User: The target is the anti-anti-sigma factor from Actinophytocola algeriensis.

Target sequence: MGEVDLTTAPLLSAQLELAEAVVVPPAPVILDLTRVTFFESAGVNVLLDHHGRCTELGTRLQVVGSRSVTRVLALVGVDKVIQVVSSQPGPPSESPSLA

Starting binder: SNYMVIPFPTKEEMKKGKFKETKKFIKYVLKNGSPETKKRLRKVLKKYKKLLYLYRIKRKKNN

Backbone model:
């Protein structure tokens, strides 16, 4: 299982840079975090930074997250600016995220 | 498809330095990309490989 923390955040950033180097806007950059079980604030900062970089390139960052990553991103409000999709769809729900 | 999907590696993949899906992605771009795209990718790849090397060394000492 993968972990995004202060130690691995630079690797996450470098992987996003790989995608940004080759993307053809307006096609999105899609980051697959479905194998990540632990996601700290250092990862949030990377996502927000690269959201800005993707916007400058004329594209957008999208995240496919595990249940735990999706919950963290919703709690800090990242899902209000970055499209986050869960890999584990639950029952249909109309409950809004207040994040 | 029109989408670029980049998976984040597991602990085991980082420890071994073997990222199957990332390697396939890089190989595809180096074969099929424009010269400008290849140039940008090579610059980022140097940085990526250095980070992987440092993490692998650290993991080996803690093993």
């Amino acid at each position: 299982m993968g972990e995004v923390d202060l130690t691995t955040a630079p690797l996450l950033s470098a992987q996003l840079e790989l995608a940004e180097a080759v993307v053809v806007p307006p096609a999105p950059v899609i980051l697959d975090l479905t194998r990540v079980t632990f996601f700290e604030s250092a990862g949030v900062n990377v996502l927000l930074d690269h959201h800005g970089r993707c916007t400058e390139l004329g594209t957008r960052l999208q995240v496919v997250g595990s249940r735990s990553v999706t919950r963290v991103l919703a709690l800090v409000g990242v899902d209000k600016v970055i499209q986050v999709v869960s890999s584990q769809p639950g029952p249909p729900s109309e409950s809004p995220s207040l994040a | 498809s029109n989408y670029m999907v980049i998976p984040f590696p597991t602990k085991e993949e980082m420890k071994k330095g073997k990222f199957k899906e990332t390697k396939k992605f890089i190989k595809y771009v180096l074969k099929n990309g424009s010269p400008e795209t290849k140039k940008r990718l090579r610059k980022v790849l140097k940085k990526y490989k250095k980070l992987l090397y440092l993490y692998r060394i650290k993991r080996k000492k803690n093993n």

Every structure and outcome here is a model's prediction, untested by experiment. What happens in the first trial, with the binder mutations F8N and R40E?

Expert: The predicted effect is negative, and the starting design remains the parent. F8 lies in a loop, against target V4, L11, L12, L33 and V36, while R40 in helix 3 hydrogen-bonds to the backbone of target A21. Asparagine is small and polar for that hydrophobic patch, and glutamate cannot donate the hydrogen bond. The variant cannot be placed reliably on the target, and either mutation could be responsible.

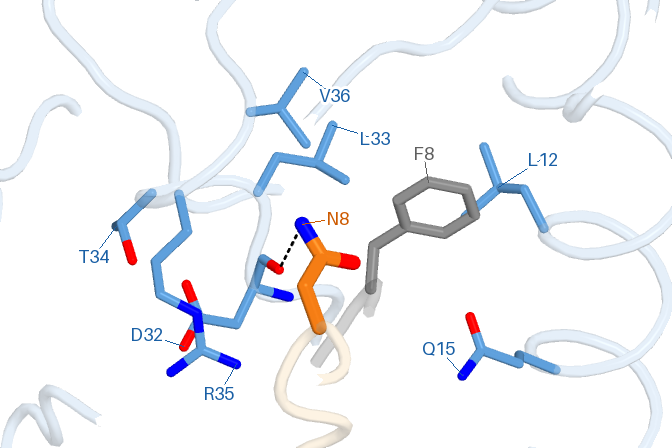
F8N near target L12, L33 and V36, with the old side chain gray, the new one orange and target residues blue. The close-ups each come from a single predicted structure, whose polar contacts are dashed; the text follows the consensus of the predictions, so the two can differ.

User: What about N2L with R40W?

Expert: This pair is expected to hurt. The binder's N2 only grazes target A27, so there is little contact to lose there. That casts suspicion on the bulky tryptophan, which may be unable to reproduce the R40 bond to target A21, but the model settles on no clear arrangement to check.

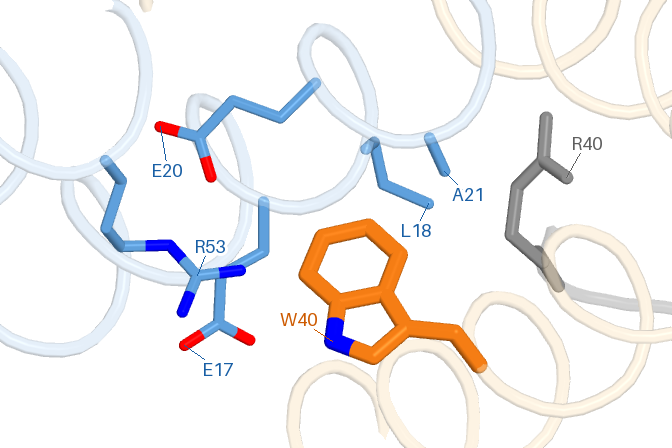
R40W near target E17, L18, E20 and A21.

User: And I6V with M14V?

Expert: The calculation shows essentially no change, so neither is kept. In the binder's strand, V6 preserves the backbone hydrogen bonds to target I30 and D32 and the contacts with Q15 and A19, and adds L31. In helix 1, V14 gives up methionine's contact with target T8 and only brushes L11. The effects may be small, or they may cancel.

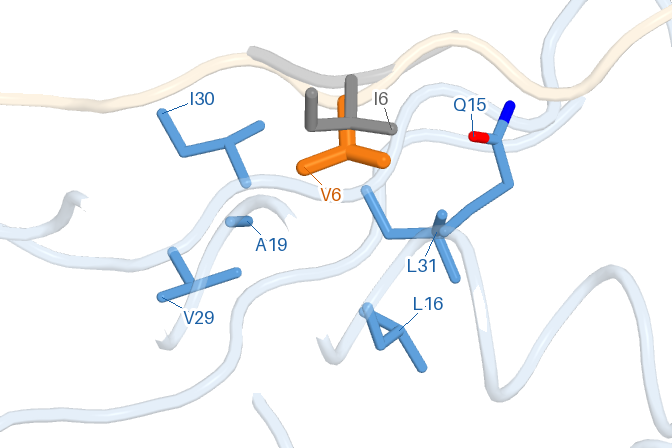
I6V beside target Q15, A19, I30 and L31.

User: What if Y48F and Y55F remove two hydroxyls from helix 3?

Expert: The variant is expected to bind about as well as the parent, which stays. F48 covers target A14, Q15 and L18 just as tyrosine does. F55 retains target T7 but loses T8 and L11, and binder L52 also leaves L11. Neither hydroxyl appears essential in this parent.

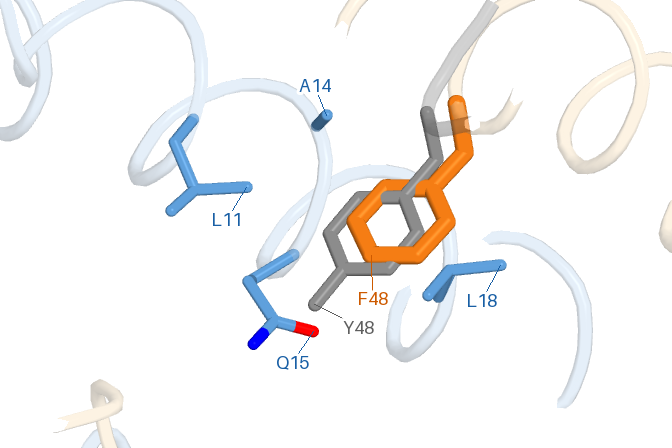
Y48F among target L11, A14, Q15 and L18.

User: How does L45D fare alone?

Expert: Its predicted effect is neutral, and it is not carried forward. Leucine and aspartate both make only glancing contact with target L18. This helix 3 position is probably peripheral enough here to tolerate a charge.

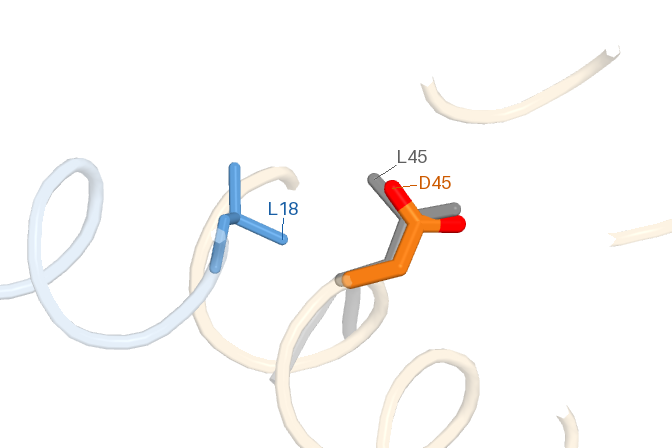
L45D next to target L18.

User: What do F25Y, V29L and K47L do together?

Expert: They make the design less likely to bind, by the model, and leave no dependable picture of the complex. In the parent's helix 2, F25 rests on target L18 and V22, and V29 on V22. An added hydroxyl and a longer side chain could crowd that hydrophobic surface. K47L also removes a salt bridge from helix 3 to target E17, so the cause is unresolved.

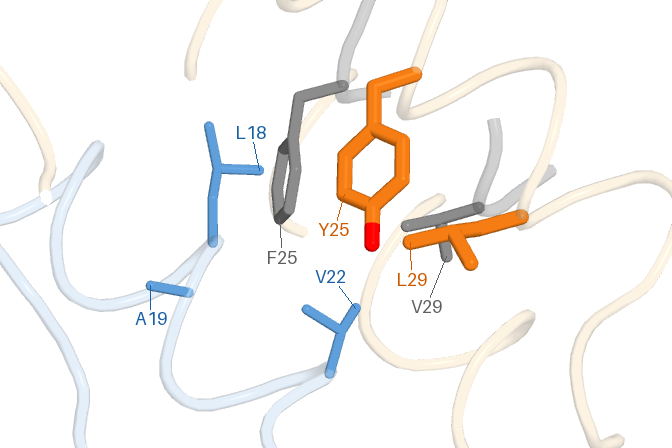
F25Y and V29L by target L18, A19 and V22, with the variant overlaid on the parent's pose.

User: And F8R, K11M and Y48Q?

Expert: The calculation disfavors this set and finds no convincing way to dock it. Arginine brings a charge to the hydrophobic patch under F8, methionine cannot keep the K11 salt bridge to target E3, and glutamine removes the ring lying across target A14, Q15 and L18. Any of these could be costly.

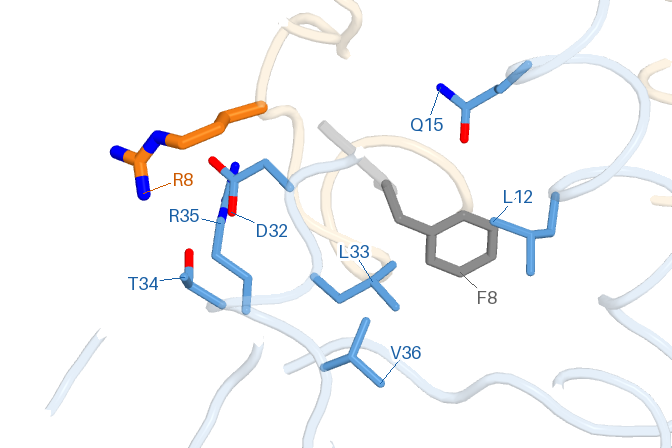
F8R near target L12, L33 and V36, with the variant superimposed on the parent's pose.

User: What does Y3Q do?

Expert: It is expected neither to help nor to hurt, so the parent is unchanged. Y3, just before the binder's strand, touches target P28 and I30, whereas glutamine keeps only I30. An aromatic ring seems dispensable here.

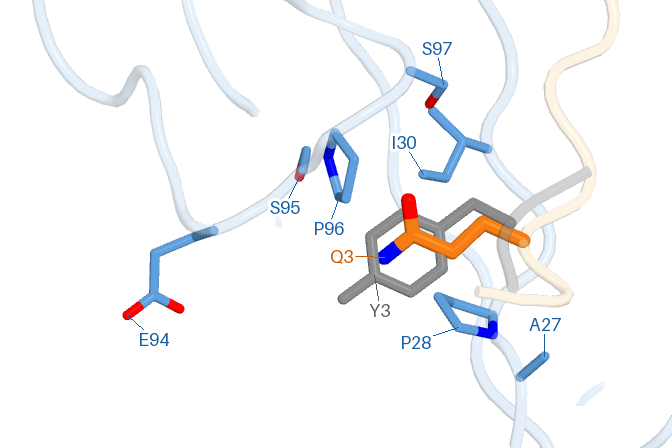
Y3Q beside target A27, P28 and I30.

User: How about P9S, R40Q and L45R?

Expert: The result is expected to be a weaker binder, with no well-defined position on the target. Serine loosens the loop where P9 meets target Q15, glutamine may be too short for the R40 bond to target A21, and arginine puts a charge near target L18. Each R40 replacement so far accompanies a setback, which suggests that the arginine matters, though it never changes alone.

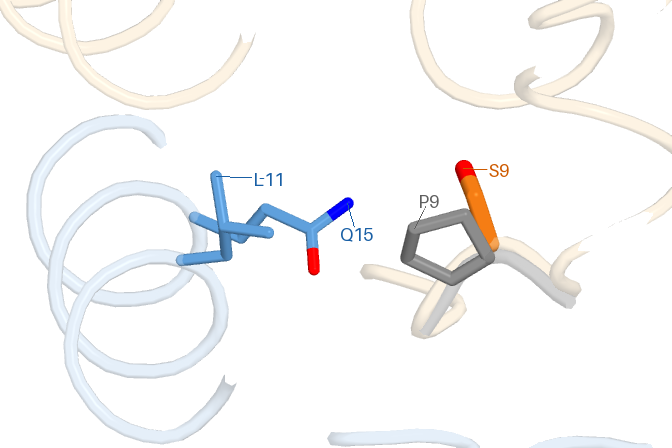
P9S near target L11 and Q15.

User: What if I6V is paired with M4V?

Expert: The predicted effect is positive, and this becomes the parent. Where M4 touches target V22, the binder's V4 contacts A19, V22 and V23, and adds a backbone hydrogen bond to P28 alongside the one to I30. V6 keeps its backbone pairing and sits against target Q15, L16 and L31.

The binder shifts, bringing its Y28 onto target V22 and its V29 onto L18, while F8 loses target L11 and its backbone bond to D32. Valine suits strands, and two compact side chains may let this one seat better. The earlier neutral result with I6V points toward M4V or the combination.

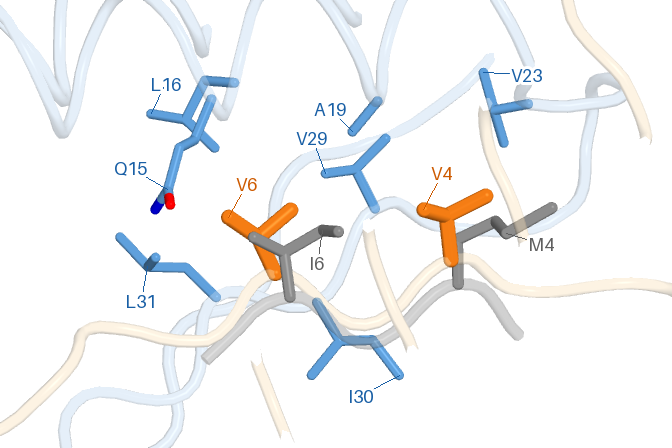
I6V and M4V facing target Q15, L16, A19, V23 and L31.

User: What follows from L41I on that parent?

Expert: It is expected to help greatly, and is carried forward. Both leucine and isoleucine at this helix 3 position lie against target L18. Elsewhere, binder K11 gains contact with target E3, V29 with V22 and Y48 with Q15, while T37 loses A21. Isoleucine's branching may adjust how the helices settle, though these modest differences do not fully explain so large a gain.

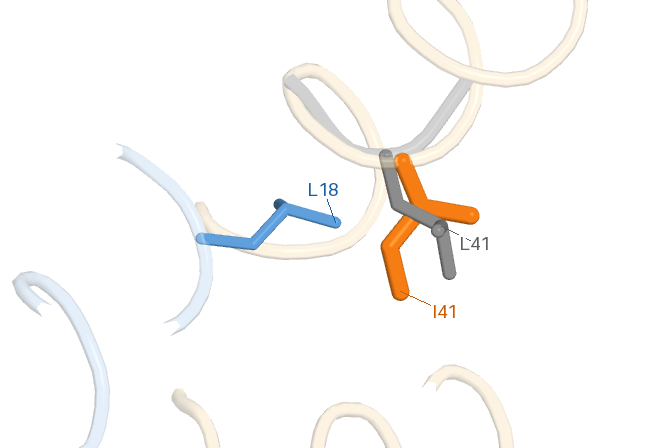
L41I against target L18.

User: What about reversing a charge with E21K?

Expert: That is disfavored by the calculation. E21, in helix 2, only just reaches target R35, and lysine puts a positive charge close to that arginine, so repulsion is a plausible cause. Binder E12 also loses its hydrogen bond to target M1, and K47 leaves target L11 and A14, despite some new packing along helix 3.

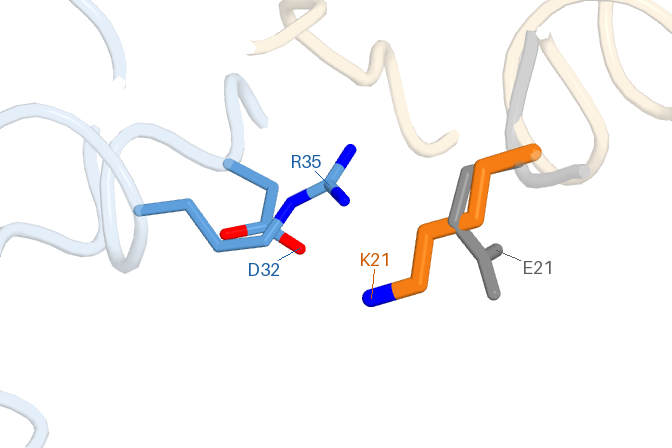
E21K near target D32 and R35.

User: And E12Y?

Expert: By the model, this variant is less likely to bind. E12 in helix 1 hydrogen-bonds to the backbone of target M1, while tyrosine finds no lasting partner. Binder P9 and K47 also lose target L11, although K47 gains a salt bridge to E17. The missing hydrogen bond may contribute, but the contacts do not single it out.

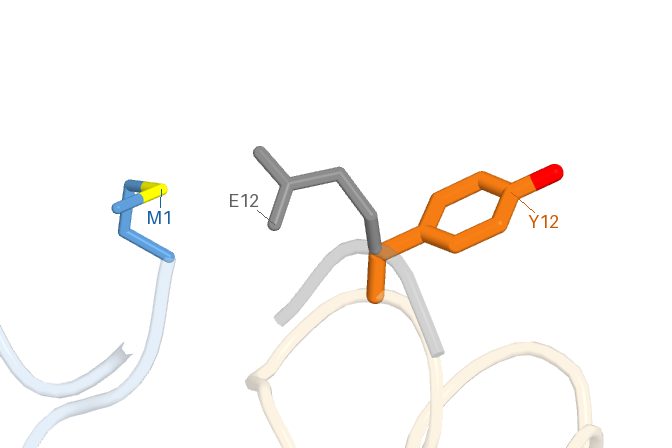
E12Y beside target M1.

User: What happens with Y3V and Y28I?

Expert: The predicted effect is strongly negative. The binder's V3 still touches target P28 and I30, but isoleucine at position 28 fails to keep tyrosine's contact with target V22, and nearby F25 loses target Q15. Since position 3 tolerates glutamine in an earlier parent, losing the helix 2 ring is the likelier cause, though it is not isolated.

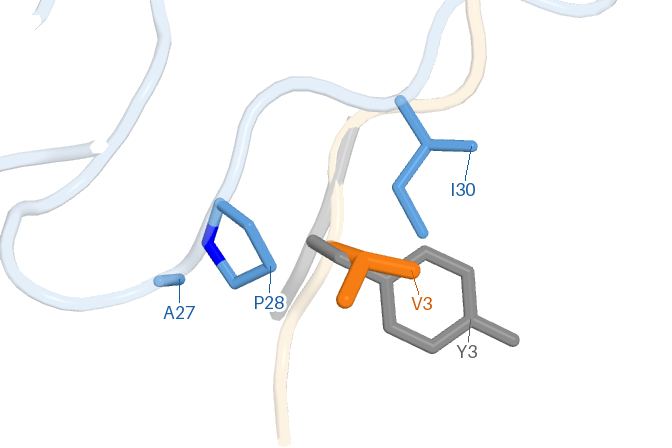
Y3V beside target A27, P28 and I30.

User: How do V6H and K11H fare?

Expert: They are expected to hurt. H6 only skims the target, losing valine's snug contacts with Q15, L16 and L31 and its backbone bonds to I30 and D32. H11 keeps the backbone bond to target M1 but drops the salt bridge to E3. The binder shifts, and its V4 loses target V23 and P28. Histidine may be too bulky and polar for position 6, though the lost charge pair could matter too.

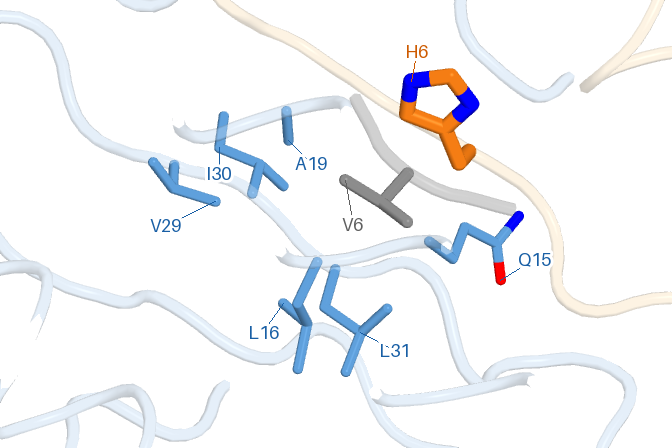
V6H among target Q15, L16, I30 and L31.

User: What about Y3P, V4I and K38R?

Expert: This is expected to be a weaker binder than the parent. P3 retains target P28 and I30, and neither lysine nor arginine at position 38 engages the target steadily. I4 keeps the backbone bonds and target A19 and V23, but loses V22. Its extra carbon may spoil a close fit, though the other mutations could contribute.

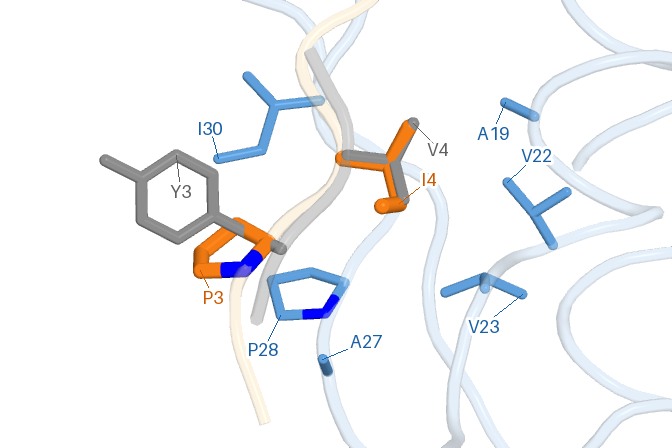
V4I and Y3P near target A19, V22, V23, P28 and I30.

User: And V5N with L51Q?

Expert: The calculation disfavors the pair. Position 5 has only slight contact with target I30 and D32 either way, although asparagine generally suits a strand less well. In helix 3, L51 covers target T7, T8 and L11, while glutamine keeps only L11. Poorer hydrophobic coverage or a less stable strand could account for the result.

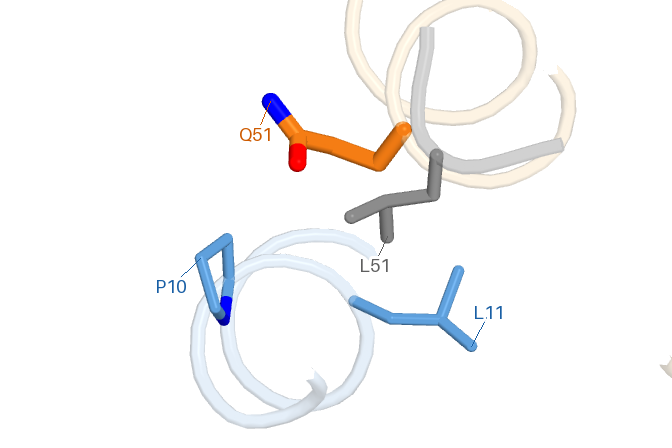
L51Q by target P10 and L11, with the parent overlaid on the new pose.

User: What if Y3P comes with F19L and R42L?

Expert: This combination is expected to help, and it becomes the parent. Proline keeps tyrosine's contacts with target P28 and I30, while positions 19 and 42 have no steady target contact before or after. Binder I41 gains target A21, V44 reaches E17, and K47 forms a salt bridge to E17. Meanwhile P9 and K47 leave target L11, and the bond from E12 to target M1 disappears, so that bond is evidently not essential.

Several of these shifts also occur in disfavored variants, so the contacts do not explain the gain. The binder's own fold may benefit, but no single mutation can be credited.

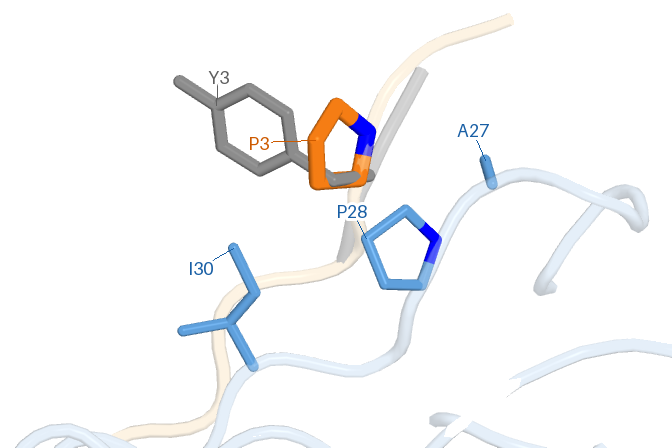
Y3P next to target A27, P28 and I30.

User: What do P9K and V44A do?

Expert: They make the design far less likely to bind, by the model, and no reliable complex emerges. V44 in helix 3 sits against target A14, E17 and L18, where alanine would probably leave a gap. P9 only brushes target G2, Q15 and R35, but lysine would relax the loop and could bring a positive charge near R35. Neither mutation is kept.

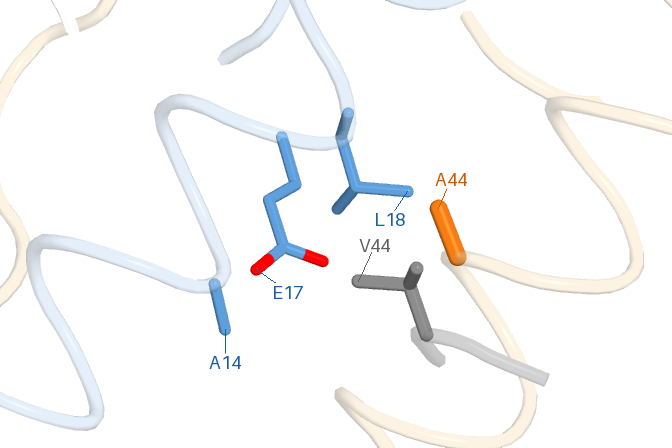
V44A facing target A14, E17 and L18.

User: Which design is best overall, and what does this target want from a binder?

Expert: The best carries Y3P, M4V, I6V, F19L, L41I and R42L. The calculation favors it over the start by a wide margin and models its interface with confidence.

Final binder: SNPVVVPFPTKEEMKKGKLKETKKFIKYVLKNGSPETKKRILKVLKKYKKLLYLYRIKRKKNN

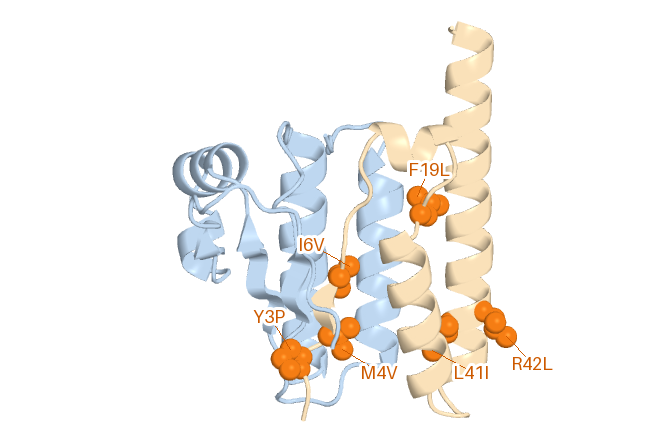
The whole final complex, with the target pale blue, the binder pale orange and side chains that differ from the start as orange spheres.

The predictions favor a binder strand that pairs with the target backbone at P28, I30 and D32, with compact valines at binder positions 4 and 6. In the following loop, they favor keeping F8 against target V4, L11 and L12.

Along the target's helix, they favor hydrophobic coverage: binder F25 and V29 around target L18 and V22, V44 and an aromatic residue at 48 around A14, and L51 at P10 and L11. Isoleucine at 41 is the clearest single gain. Complementary charges border this surface, with binder K11, E13 and K47 pairing with target E3, R35 and E17. Position 3 appears more permissive.

The predictions argue against lysine at binder position 21, near target R35, and against tyrosine at 12. With less certainty, because these mutations come in groups, they also discourage side chains larger than valine at 4, histidine at 6, polar residues at 8 or 51, shrinking V44, and replacing P9, Y28 or R40.